Designing an antibody Fv against ribosomal protein L29

The target is 50S ribosomal protein L29 from Flavobacteriaceae, a small component of the large ribosomal subunit. Its binding site is a helical surface where aromatic and aliphatic side chains lie among charged ones. Every structure and binding effect described here comes from computation, not measurement.

Target sequence: MKIADLSIADCKSAIDFIEELKNNRLELLKTQDLDSNKDDTIKSLHELQYNIRNSLFKRLMKMRTKLE

Starting Fv: VH: EVQLVESGAEVKKPGASVKVSCKASGYTFTDFTMHWVRQAPGQRLEWMGWILIRENYTKYSQKFQDRVTITRDTSASTAYMELSSLRSEDTAIYYCARLGWSLYSDDLDDLADGKDYWGQGTLVTVSS VL: QSALTQPASVSGSPGQSITISCTGTSSDVGNLEDVSWFQQHPGKAPKLMLYDVSTRPSGVSSRFSGSKSGNTASLTISGLQAEDEADYYCSSWTTNNRLVFGGGTKLTVL

In silico complex, binder last:
């Protein structure tokens, strides 16, 4: 399933879930005294969340255009 | 009104570094990405990298990744691009640009107008 | 060679329609799912004319339209005017979230 196939509600839920994963990962890195800025998992989560946010906003922009 | 104001022109010698600033106003700085794009005289646009402002996460063009650093200061609503080990071929106009949408609003009333915004450009001249 | 290929120049007469192509030449840019087009007049910063292949930002004339077929995106300018004379760049995201610009096309209005 591609990001473009997610509903608006699923995009919002995924964004929230990824934020939770980021927070859990950051806590783990903190307990290991590791730099989160160098962690490949945090980097991948940032990019995945961005891609979902971008897809969500493209759909919201299309909805706004229809309402105008 | 959205504005991106860049620091003034710079003249540098080969081997030096330059740090260009880009002060944003008229919008919520942490809600957007910021891009850095350069253009040598008579040449094409070259993307250098971008930053997710809120996350402080950067990604760079493969061409520049060994020499470029993009940072930001959220309290000053300012982004920075630093390019090190300058060469004469780095002579160019350096732009900051807000491309894309607000990343953190899901309300139709809060959406941006789809417009891009660019700094005025910073000429960096590298001469020996 | 750039991952996005554009013709170096195109020309047209006032009132005509012209089309500028942008072809993906590597798997890095995929099927050009999110192509943008920028107009740049000499000495000025670029300006976004289209994003997401065919969507116009607020304030961009409906004379500018976009389309895509396969690995080629197209910018079409109808009713050419002298002010349309500029450089035009396509851009696309790579599969690893880097932005790529095409080489640019100089549009001359004769």
């Amino acid at each position: 399933m591609k990001i473009a196939d997610l509903s608006i509600a699923d995009c919002k839920s995924a964004i929230d879930f990824i934020e939770e994963l980021k927070n859990n990962r950051l806590e783990l890195l903190k307990t290991q005294d590791l730099d989160s800025n160098k962690d490949d998992t945090i980097k991948s989560l940032h990019e995945l969340q961005y891609n979902i946010r971008n897809s969500l906003f493209k759909r919201l922009m299309k909805m706004r255009t229809k309402l105008e | 009104e959205v504005q991106l104001v860049e620091s003034g022109a710079e003249v540098k010698k080969p081997g030096a570094s330059v740090k260009v600033s880009c002060k944003a106003s008229g919008y919520t700085f942490t809600d957007f990405t910021m891009h850095w794009v350069r253009q040598a005289p008579g040449q094409r646009l070259e993307w250098m990298g971008w930053i997710l402002i809120r996350e402080n996460y950067t990604k760079y063009s493969q061409k520049f990744q060994d020499r470029v650093t993009i940072t930001r200061d959220t309290s000053a609503s300012t982004a920075y691009m630093e390019l090190s080990s300058l060469r004469s071929e780095d002579t160019a106009i350096y732009y900051c640009a807000r491309l894309g949408w607000s990343l953190y609003s899901d309300d139709l009333d809060d959406l941006a107008d789809g417009k891009d915004y660019w700094g005025q450009g910073t000429l960096v001249t590298v001469s020996s | 060679q750039s991952a996005l290929t554009q013709p170096a120049s195109v020309s047209g007469s006032p009132g005509q329609s012209i089309t500028i192509s942008c072809t993906g030449t590597s798997s890095d840019v995929g099927n050009l799912e999110d192509v943008s087009w920028f107009q740049q007049h000499p000495g000025k910063a670029p300006k976004l004319m289209l994003y997401d292949v065919s969507t116009r930002p607020s304030g961009v004339s409906s004379r500018f339209s976009g389309s895509k077929s396969g690995n080629t995106a197209s910018l079409t300018i109808s009713g050419l005017q002298a002010e349309d004379e500029a450089d035009y760049y396509c851009s696309s995201w790579t599969t690893n979230n880097r932005l790529v610009f095409g080489g640019g096309t100089k549009l001359t209005v004769l």

Numbering is sequential along each chain. Antibody residues are labelled heavy or light; all other numbered residues belong to the target.

Step 1. Heavy Lys59→Arg alters a CDR-H2 residue that lies against Glu47 and forms a salt bridge with it. The calculation disfavors the edit. Arginine keeps the bridge but loses the packing, and heavy Trp101 loses its packing with Asn54. Charge alone seems insufficient here; lysine's slimmer tip may fit better.

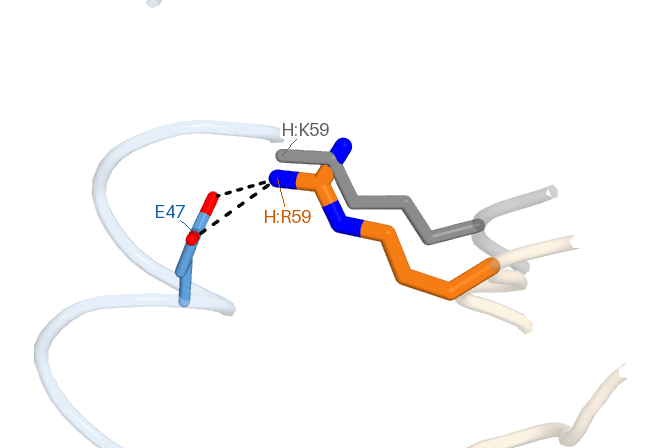
Heavy Lys59→Arg beside target Glu47, with the old side chain gray, the new one orange and the target blue. Each close-up shows one of several predicted models, with close polar atoms joined by dashes; the text counts only contacts that most of the models share.

Step 2. Heavy Leu52→Phe, Trp101→Phe and Leu103→Phe come together. Both leucines rest on Tyr50, the backbone of heavy Leu103 hydrogen-bonds to Arg53, and the tryptophan covers Asn54, Phe57, Lys58 and Met61. The predicted effect is strongly negative. No reliable complex emerges, so crowding around Tyr50 is only a possible explanation.

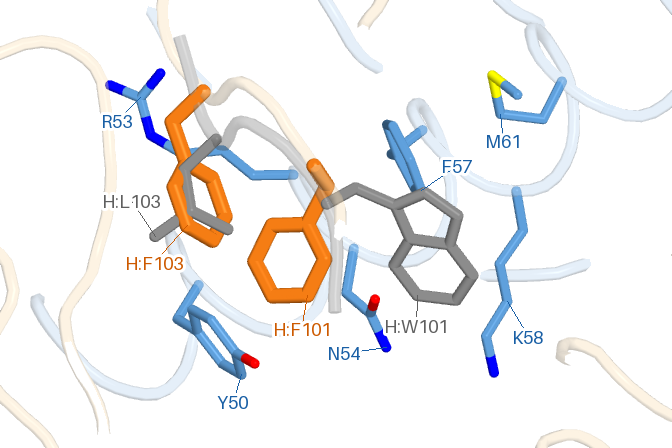
Heavy Trp101→Phe and Leu103→Phe with target Tyr50, Arg53, Asn54, Phe57, Lys58 and Met61.

Step 3. Heavy Ser102→Gly trims a CDR-H3 residue that only grazes Phe57. The calculation favors it, and this design becomes the current lead. Glycine makes no new contact itself, but heavy Leu103 now lies against Arg53, the backbone of heavy Leu108 hydrogen-bonds to Arg64, and light Asp52 settles against Lys62. Heavy Asp106 gives up its salt bridge to Lys12. Glycine's backbone freedom probably lets the loop reseat.

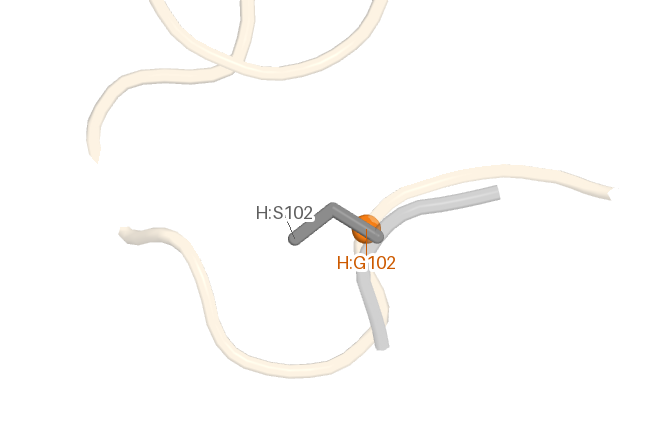
Heavy Ser102→Gly, with no target residue near enough to draw.

Step 4. Heavy Lys59→Tyr replaces the salt-bridge partner of Glu47 with a neutral ring. By the model, this design is much less likely to bind, and it cannot be placed with confidence. Together with step 1, this suggests that the position needs both positive charge and a slender shape.

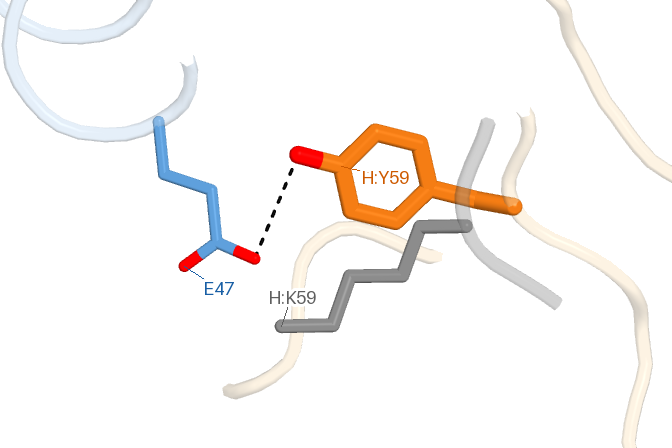
Heavy Lys59→Tyr beside target Glu47.

Step 5. Heavy Glu55→Phe joins light Asn96→His and Asn97→Ser. The glutamate pairs with Lys22 and touches His46; light Asn96 brushes Glu47, while light Asn97 hydrogen-bonds to Glu47 and Asn51. The set is expected to hurt badly and yields no dependable structure. Removing polar partners on both chains is a plausible cause, though their shares are unknown.

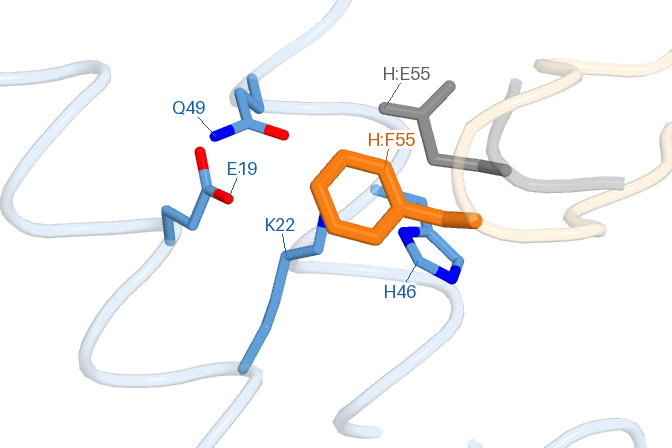
Heavy Glu55→Phe with target Glu19, Lys22, His46 and Gln49.

Step 6. The edits are heavy Tyr57→Trp, Trp101→Phe and Asp109→Gly, with light Thr55→Lys. Heavy Tyr57 spans Lys43, His46 and Glu47, hydrogen-bonding to the last, and heavy Trp101 hydrogen-bonds to Asn54 while covering the Phe57 patch. Heavy Asp109 pairs with Arg64, and light Thr55 touches Lys62. The calculation strongly disfavors the combination. The new tryptophan reaches Tyr50 but loses Lys43 and the hydrogen bond, the phenylalanine retains only Phe57, and the glycine and lysine make no lasting contact. These scattered losses probably add up.

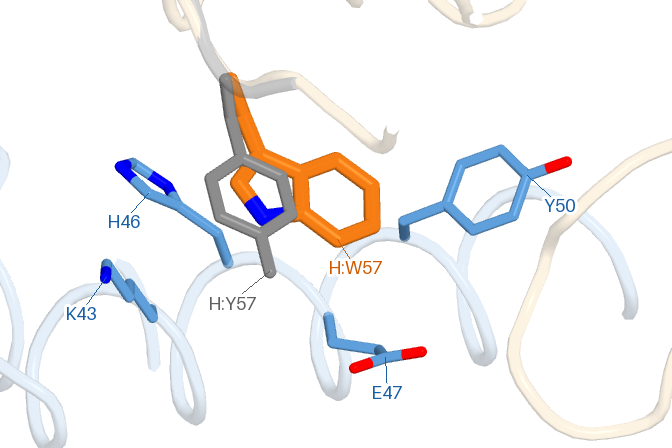
Heavy Tyr57→Trp with target Lys43, His46, Glu47 and Tyr50.

Step 7. Heavy Glu55→Asp, Trp101→Phe and Leu108→Trp accompany light Trp93→Glu. The first two positions contact Lys22 and the Phe57 patch, respectively. Heavy Leu108 touches Leu60 and bonds through its backbone to Arg64, and light Trp93 skims Tyr50. The predicted effect is positive, and the current lead takes all four edits. Aspartate preserves the Lys22 bridge, and phenylalanine holds Phe57, Lys58 and Met61 without the Asn54 bond. Heavy Trp108 loses the Arg64 bond but spreads across Leu56, Phe57 and Leu60, while light Glu93 lies against Tyr50 and hydrogen-bonds to it. Broader hydrophobic cover and the new polar partner may both contribute, but neither is isolated.

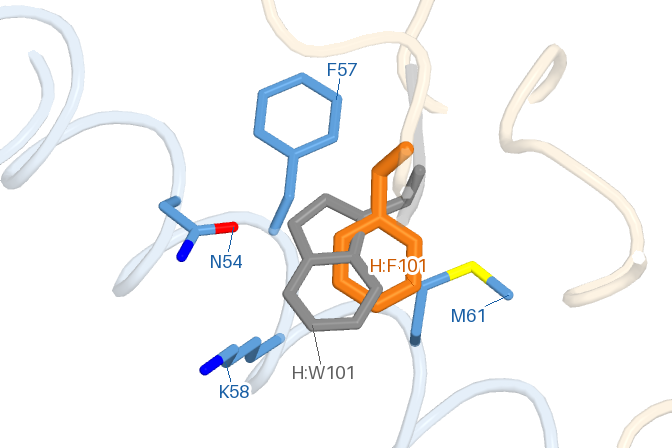
Heavy Trp101→Phe with target Asn54, Phe57, Lys58 and Met61.

Step 8. Heavy Asp55→Glu and Phe101→Trp restore earlier residues facing Lys22 and Phe57. With them come heavy Tyr57→Asn, at the Glu47 contact, and heavy Asp113→Tyr, at the fringe of Met61. The model rates this design less likely to bind. Tryptophan regains the Asn54 bond, but the longer glutamate approaches the like charge of Glu19. Asparagine hydrogen-bonds to Lys43 and abandons Glu47, and the new tyrosine finds no stable partner. Repulsion and the lost Glu47 contact may outweigh the gains.

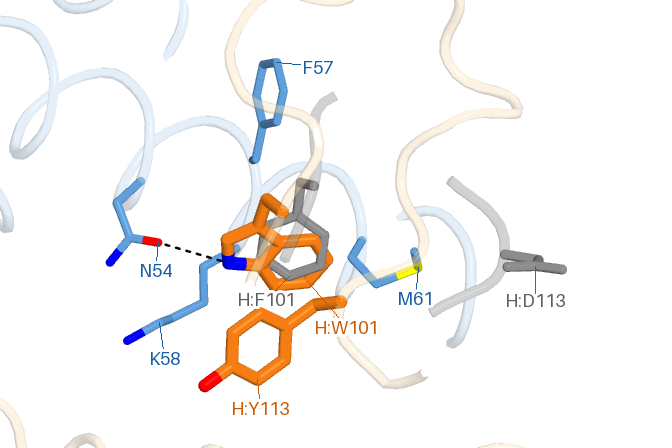
Heavy Phe101→Trp and Asp113→Tyr with target Asn54, Phe57, Lys58 and Met61.

Step 9. Heavy Asp109→Gly removes a side chain that now only brushes Arg64. The predicted effect is neutral, and the edit is not kept. Glycine makes no lasting contact, and light Asp52 loses its bridge to Lys62. Neither interaction appears essential in this design.

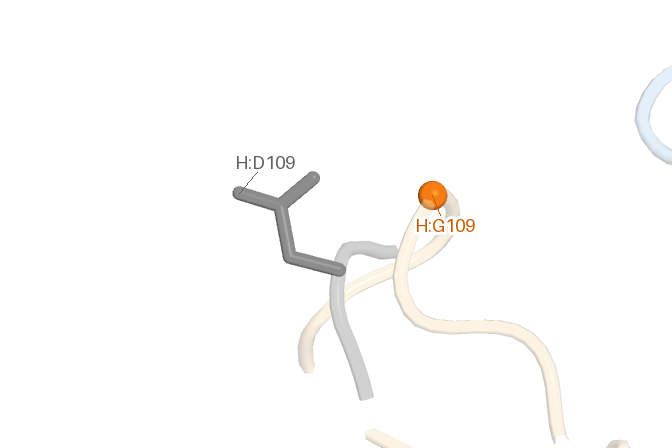
Heavy Asp109→Gly, with the old binder overlaid on the new pose and no target residue near enough to draw.

Step 10. Heavy Tyr57→Leu and Asp109→Glu are combined with light Asp34→Leu and Asp52→Tyr. The tyrosine bonds to Glu47, heavy Asp109 and light Asp34 graze Arg64 and Lys58 respectively, and light Asp52 forms salt bridges with Lys58 and Lys62. The set is expected to hurt. Heavy Leu57 keeps His46 and Glu47 but lacks the hydrogen bond, and both new light residues touch Lys58 without balancing its charge. Light Glu93 also leaves Tyr50. New hydrogen bonds, including one from the heavy Glu109 backbone to Arg64, apparently do not compensate.

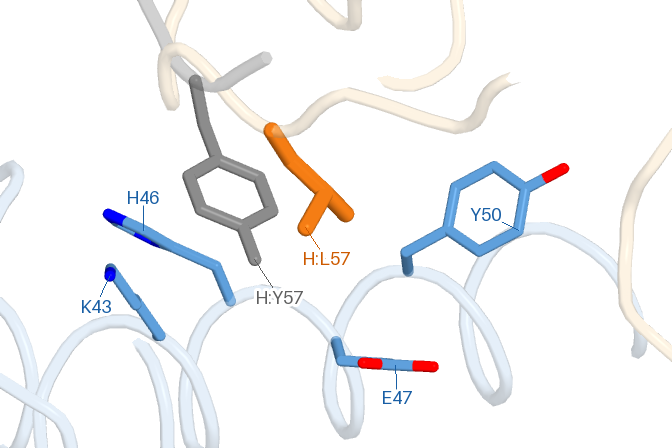
Heavy Tyr57→Leu with target Lys43, His46, Glu47 and Tyr50.

Step 11. Heavy Asp55→His and Asn56→Ser come with light Thr55→Tyr and Glu93→Arg. The two acids engage Lys22 and Tyr50, while the asparagine and threonine sit at the edges of Asn37 and Lys62. The predicted effect is strongly negative. Histidine trades the Lys22 salt bridge for a hydrogen bond, serine stays peripheral, and tyrosine rests on Lys62. Arginine leaves Tyr50 and sits near the positive Lys58, whose salt bridge shifts from light Asp52 to light Asp34. Losing acids opposite this lysine-rich surface is a likely cause.

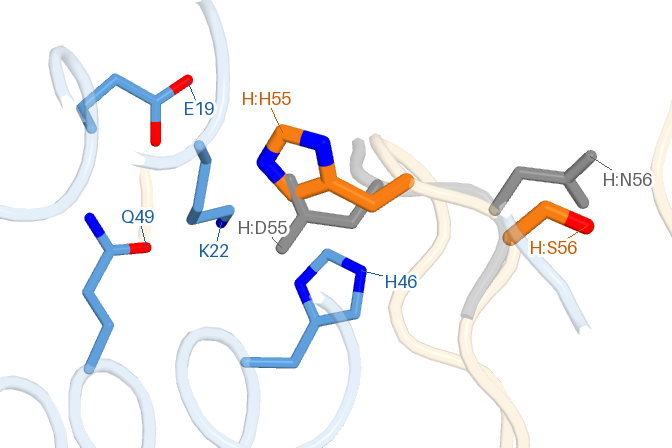
Heavy Asp55→His and Asn56→Ser with target Glu19, Lys22, His46 and Gln49.

Step 12. Heavy Tyr104→Arg and Asp109→Gly join the framework edit light Tyr51→Lys. Heavy Tyr104 lies against Arg53; the others lightly touch Arg64 and Met61. The calculation disfavors the trio. Arginine and glycine make no lasting contact, and although lysine reaches Phe57, heavy Phe101 loses Lys58 and Met61. Since the glycine was neutral alone, the added positive residues are the likelier cause.

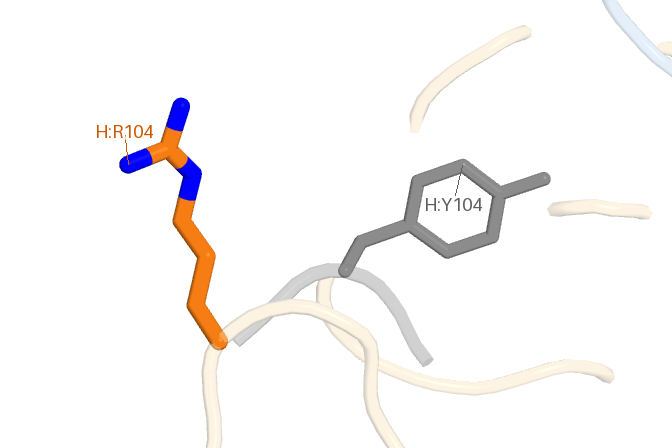
Heavy Tyr104→Arg, with the old binder overlaid on the new pose and no target residue near enough to draw.

Step 13. The edits are heavy Asn56→Asp, Tyr57→Asp, Leu103→Arg and Asp109→Glu. The first and last positions are peripheral, but the tyrosine bonds to Glu47 and the leucine nestles among Tyr50, Arg53, Asn54 and Phe57. The design is far less likely to bind, by the model, and has no trustworthy placement. An acid facing Glu47 and an arginine facing Arg53 could each repel the target.

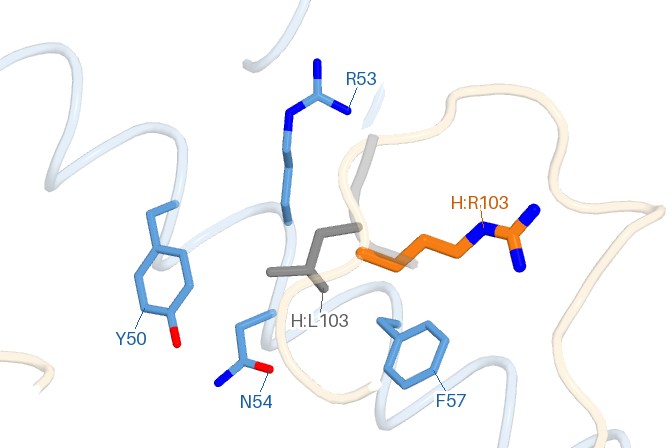
Heavy Leu103→Arg with target Tyr50, Arg53, Asn54 and Phe57.

Step 14. Heavy Thr33→Leu and Tyr104→Phe accompany light Thr55→Glu. The threonines graze Tyr50 and Lys62 respectively, and the tyrosine rests on Arg53. These edits are expected to help, and all pass into the current lead. Leucine packs against Tyr50, phenylalanine keeps Arg53 without a hydroxyl, and glutamate lies along Lys62, which loses its bridge to light Asp52. Light Asn97 switches its hydrogen bond from Asn51 to Glu47. Fuller burial of Tyr50 and an acid near Lys62 are plausible, unseparated contributions.

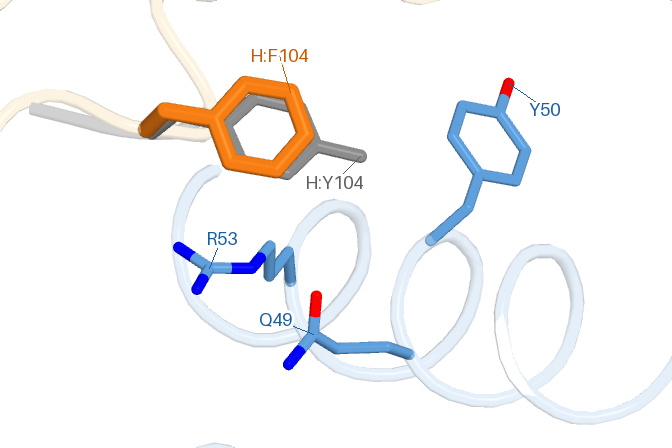
Heavy Tyr104→Phe with target Gln49, Tyr50 and Arg53.

Step 15. Heavy Phe32→Tyr adds a hydroxyl to a CDR-H1 residue with no lasting target contact. The calculation is indifferent, so phenylalanine stays. Tyrosine also fails to engage the target, which probably explains the result, although heavy Leu52 slips off Tyr50.

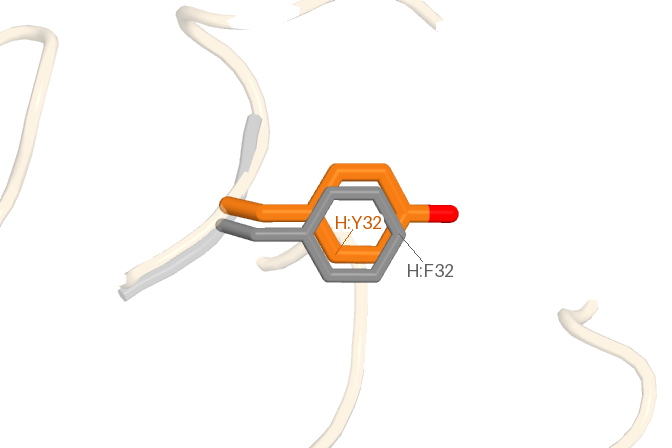
Heavy Phe32→Tyr, with no target residue near enough to draw.

Step 16. Light Asn96→Ser shortens a residue at the edge of Glu47. Predicted binding is about the same, and the current lead stands. Serine is equally peripheral, suggesting that either small polar residue will do.

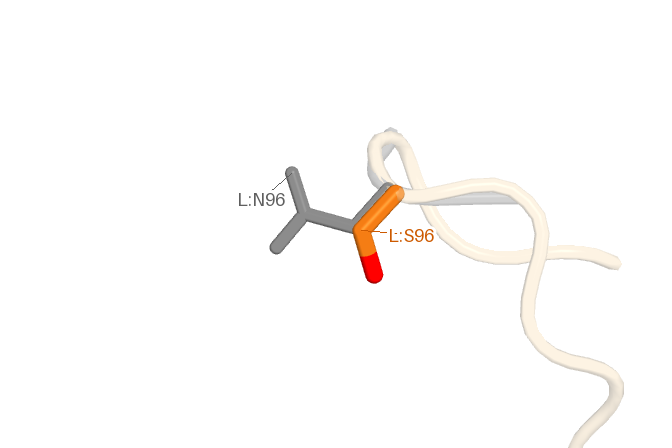
Light Asn96→Ser, with no target residue near enough to draw.

Step 17. Heavy Phe32→Tyr returns with heavy Asp55→Glu and Gly102→Ser. The phenylalanine has no steady partner, the aspartate pairs with Lys22, and the glycine skims Phe57. The calculation strongly disfavors this set. Glutamate keeps its bridge but again nears Glu19, and both heavy Phe101 and heavy Leu103 lose Phe57. The tyrosine was neutral alone, so repulsion and a less accommodating CDR-H3 are likelier causes, consistent with steps 8 and 3.

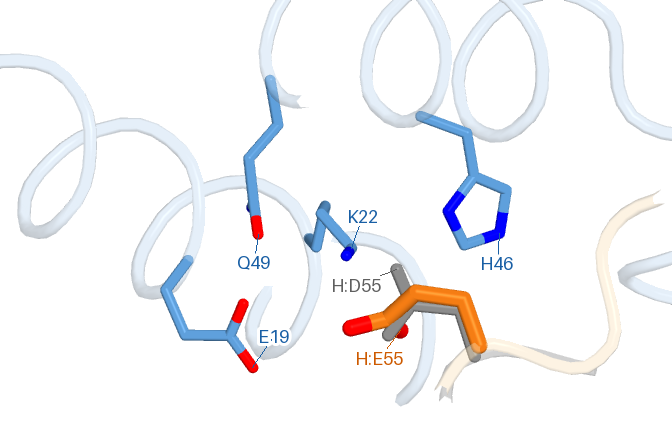
Heavy Asp55→Glu with target Glu19, Lys22, His46 and Gln49.

The best design is the lead from step 14, predicted to bind far better than the start and modelled with a confident interface. It carries heavy Thr33→Leu, Glu55→Asp, Trp101→Phe, Ser102→Gly, Tyr104→Phe and Leu108→Trp, with light Thr55→Glu and Trp93→Glu.

Final Fv: VH: EVQLVESGAEVKKPGASVKVSCKASGYTFTDFLMHWVRQAPGQRLEWMGWILIRDNYTKYSQKFQDRVTITRDTSASTAYMELSSLRSEDTAIYYCARLGFGLFSDDWDDLADGKDYWGQGTLVTVSS VL: QSALTQPASVSGSPGQSITISCTGTSSDVGNLEDVSWFQQHPGKAPKLMLYDVSERPSGVSSRFSGSKSGNTASLTISGLQAEDEADYYCSSETTNNRLVFGGGTKLTVL

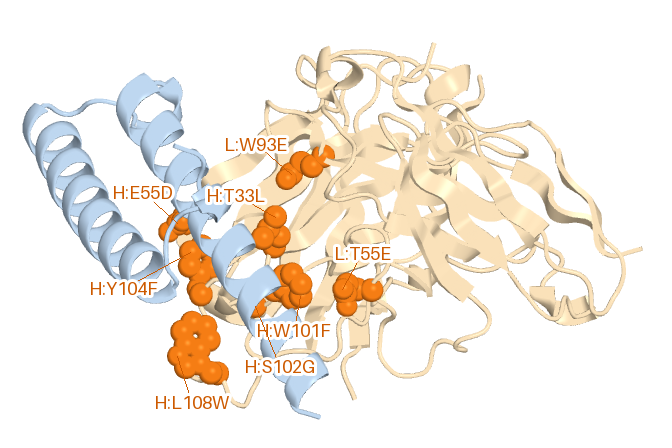
The final complex, with the target pale blue, the binder pale orange and side chains that differ from the start as orange spheres.

The predictions favor hydrophobic cover along the target helix. Heavy Leu33, Leu52 and Leu103 surround Tyr50, and the ring of heavy Phe104 rests on Arg53. Heavy Phe101 and Leu111 cover Phe57 and Met61, heavy Trp108 meets Leu60, and glycine at heavy 102 appears to help this loop settle.

Around that core, they favor closely fitted polar partners. Glu47 takes heavy Lys59 and hydrogen bonds from heavy Tyr57 and light Asn97. Lys22 takes the short acid heavy Asp55, while heavy Arg54 pairs with Glu19. Light Asp52 and Glu55 face Lys58 and Lys62, and light Glu93 hydrogen-bonds to Tyr50. Heavy 32, heavy 109 and light 96 tolerate the single edits tried.

The predictions argue against replacing heavy Lys59 or restoring serine at heavy 102. On the evidence of combined edits only, they also discourage replacing heavy Tyr57, lengthening or removing the acid at heavy 55, stripping acids from around Lys58, and bringing positive side chains toward Arg53, Lys58 or Lys62.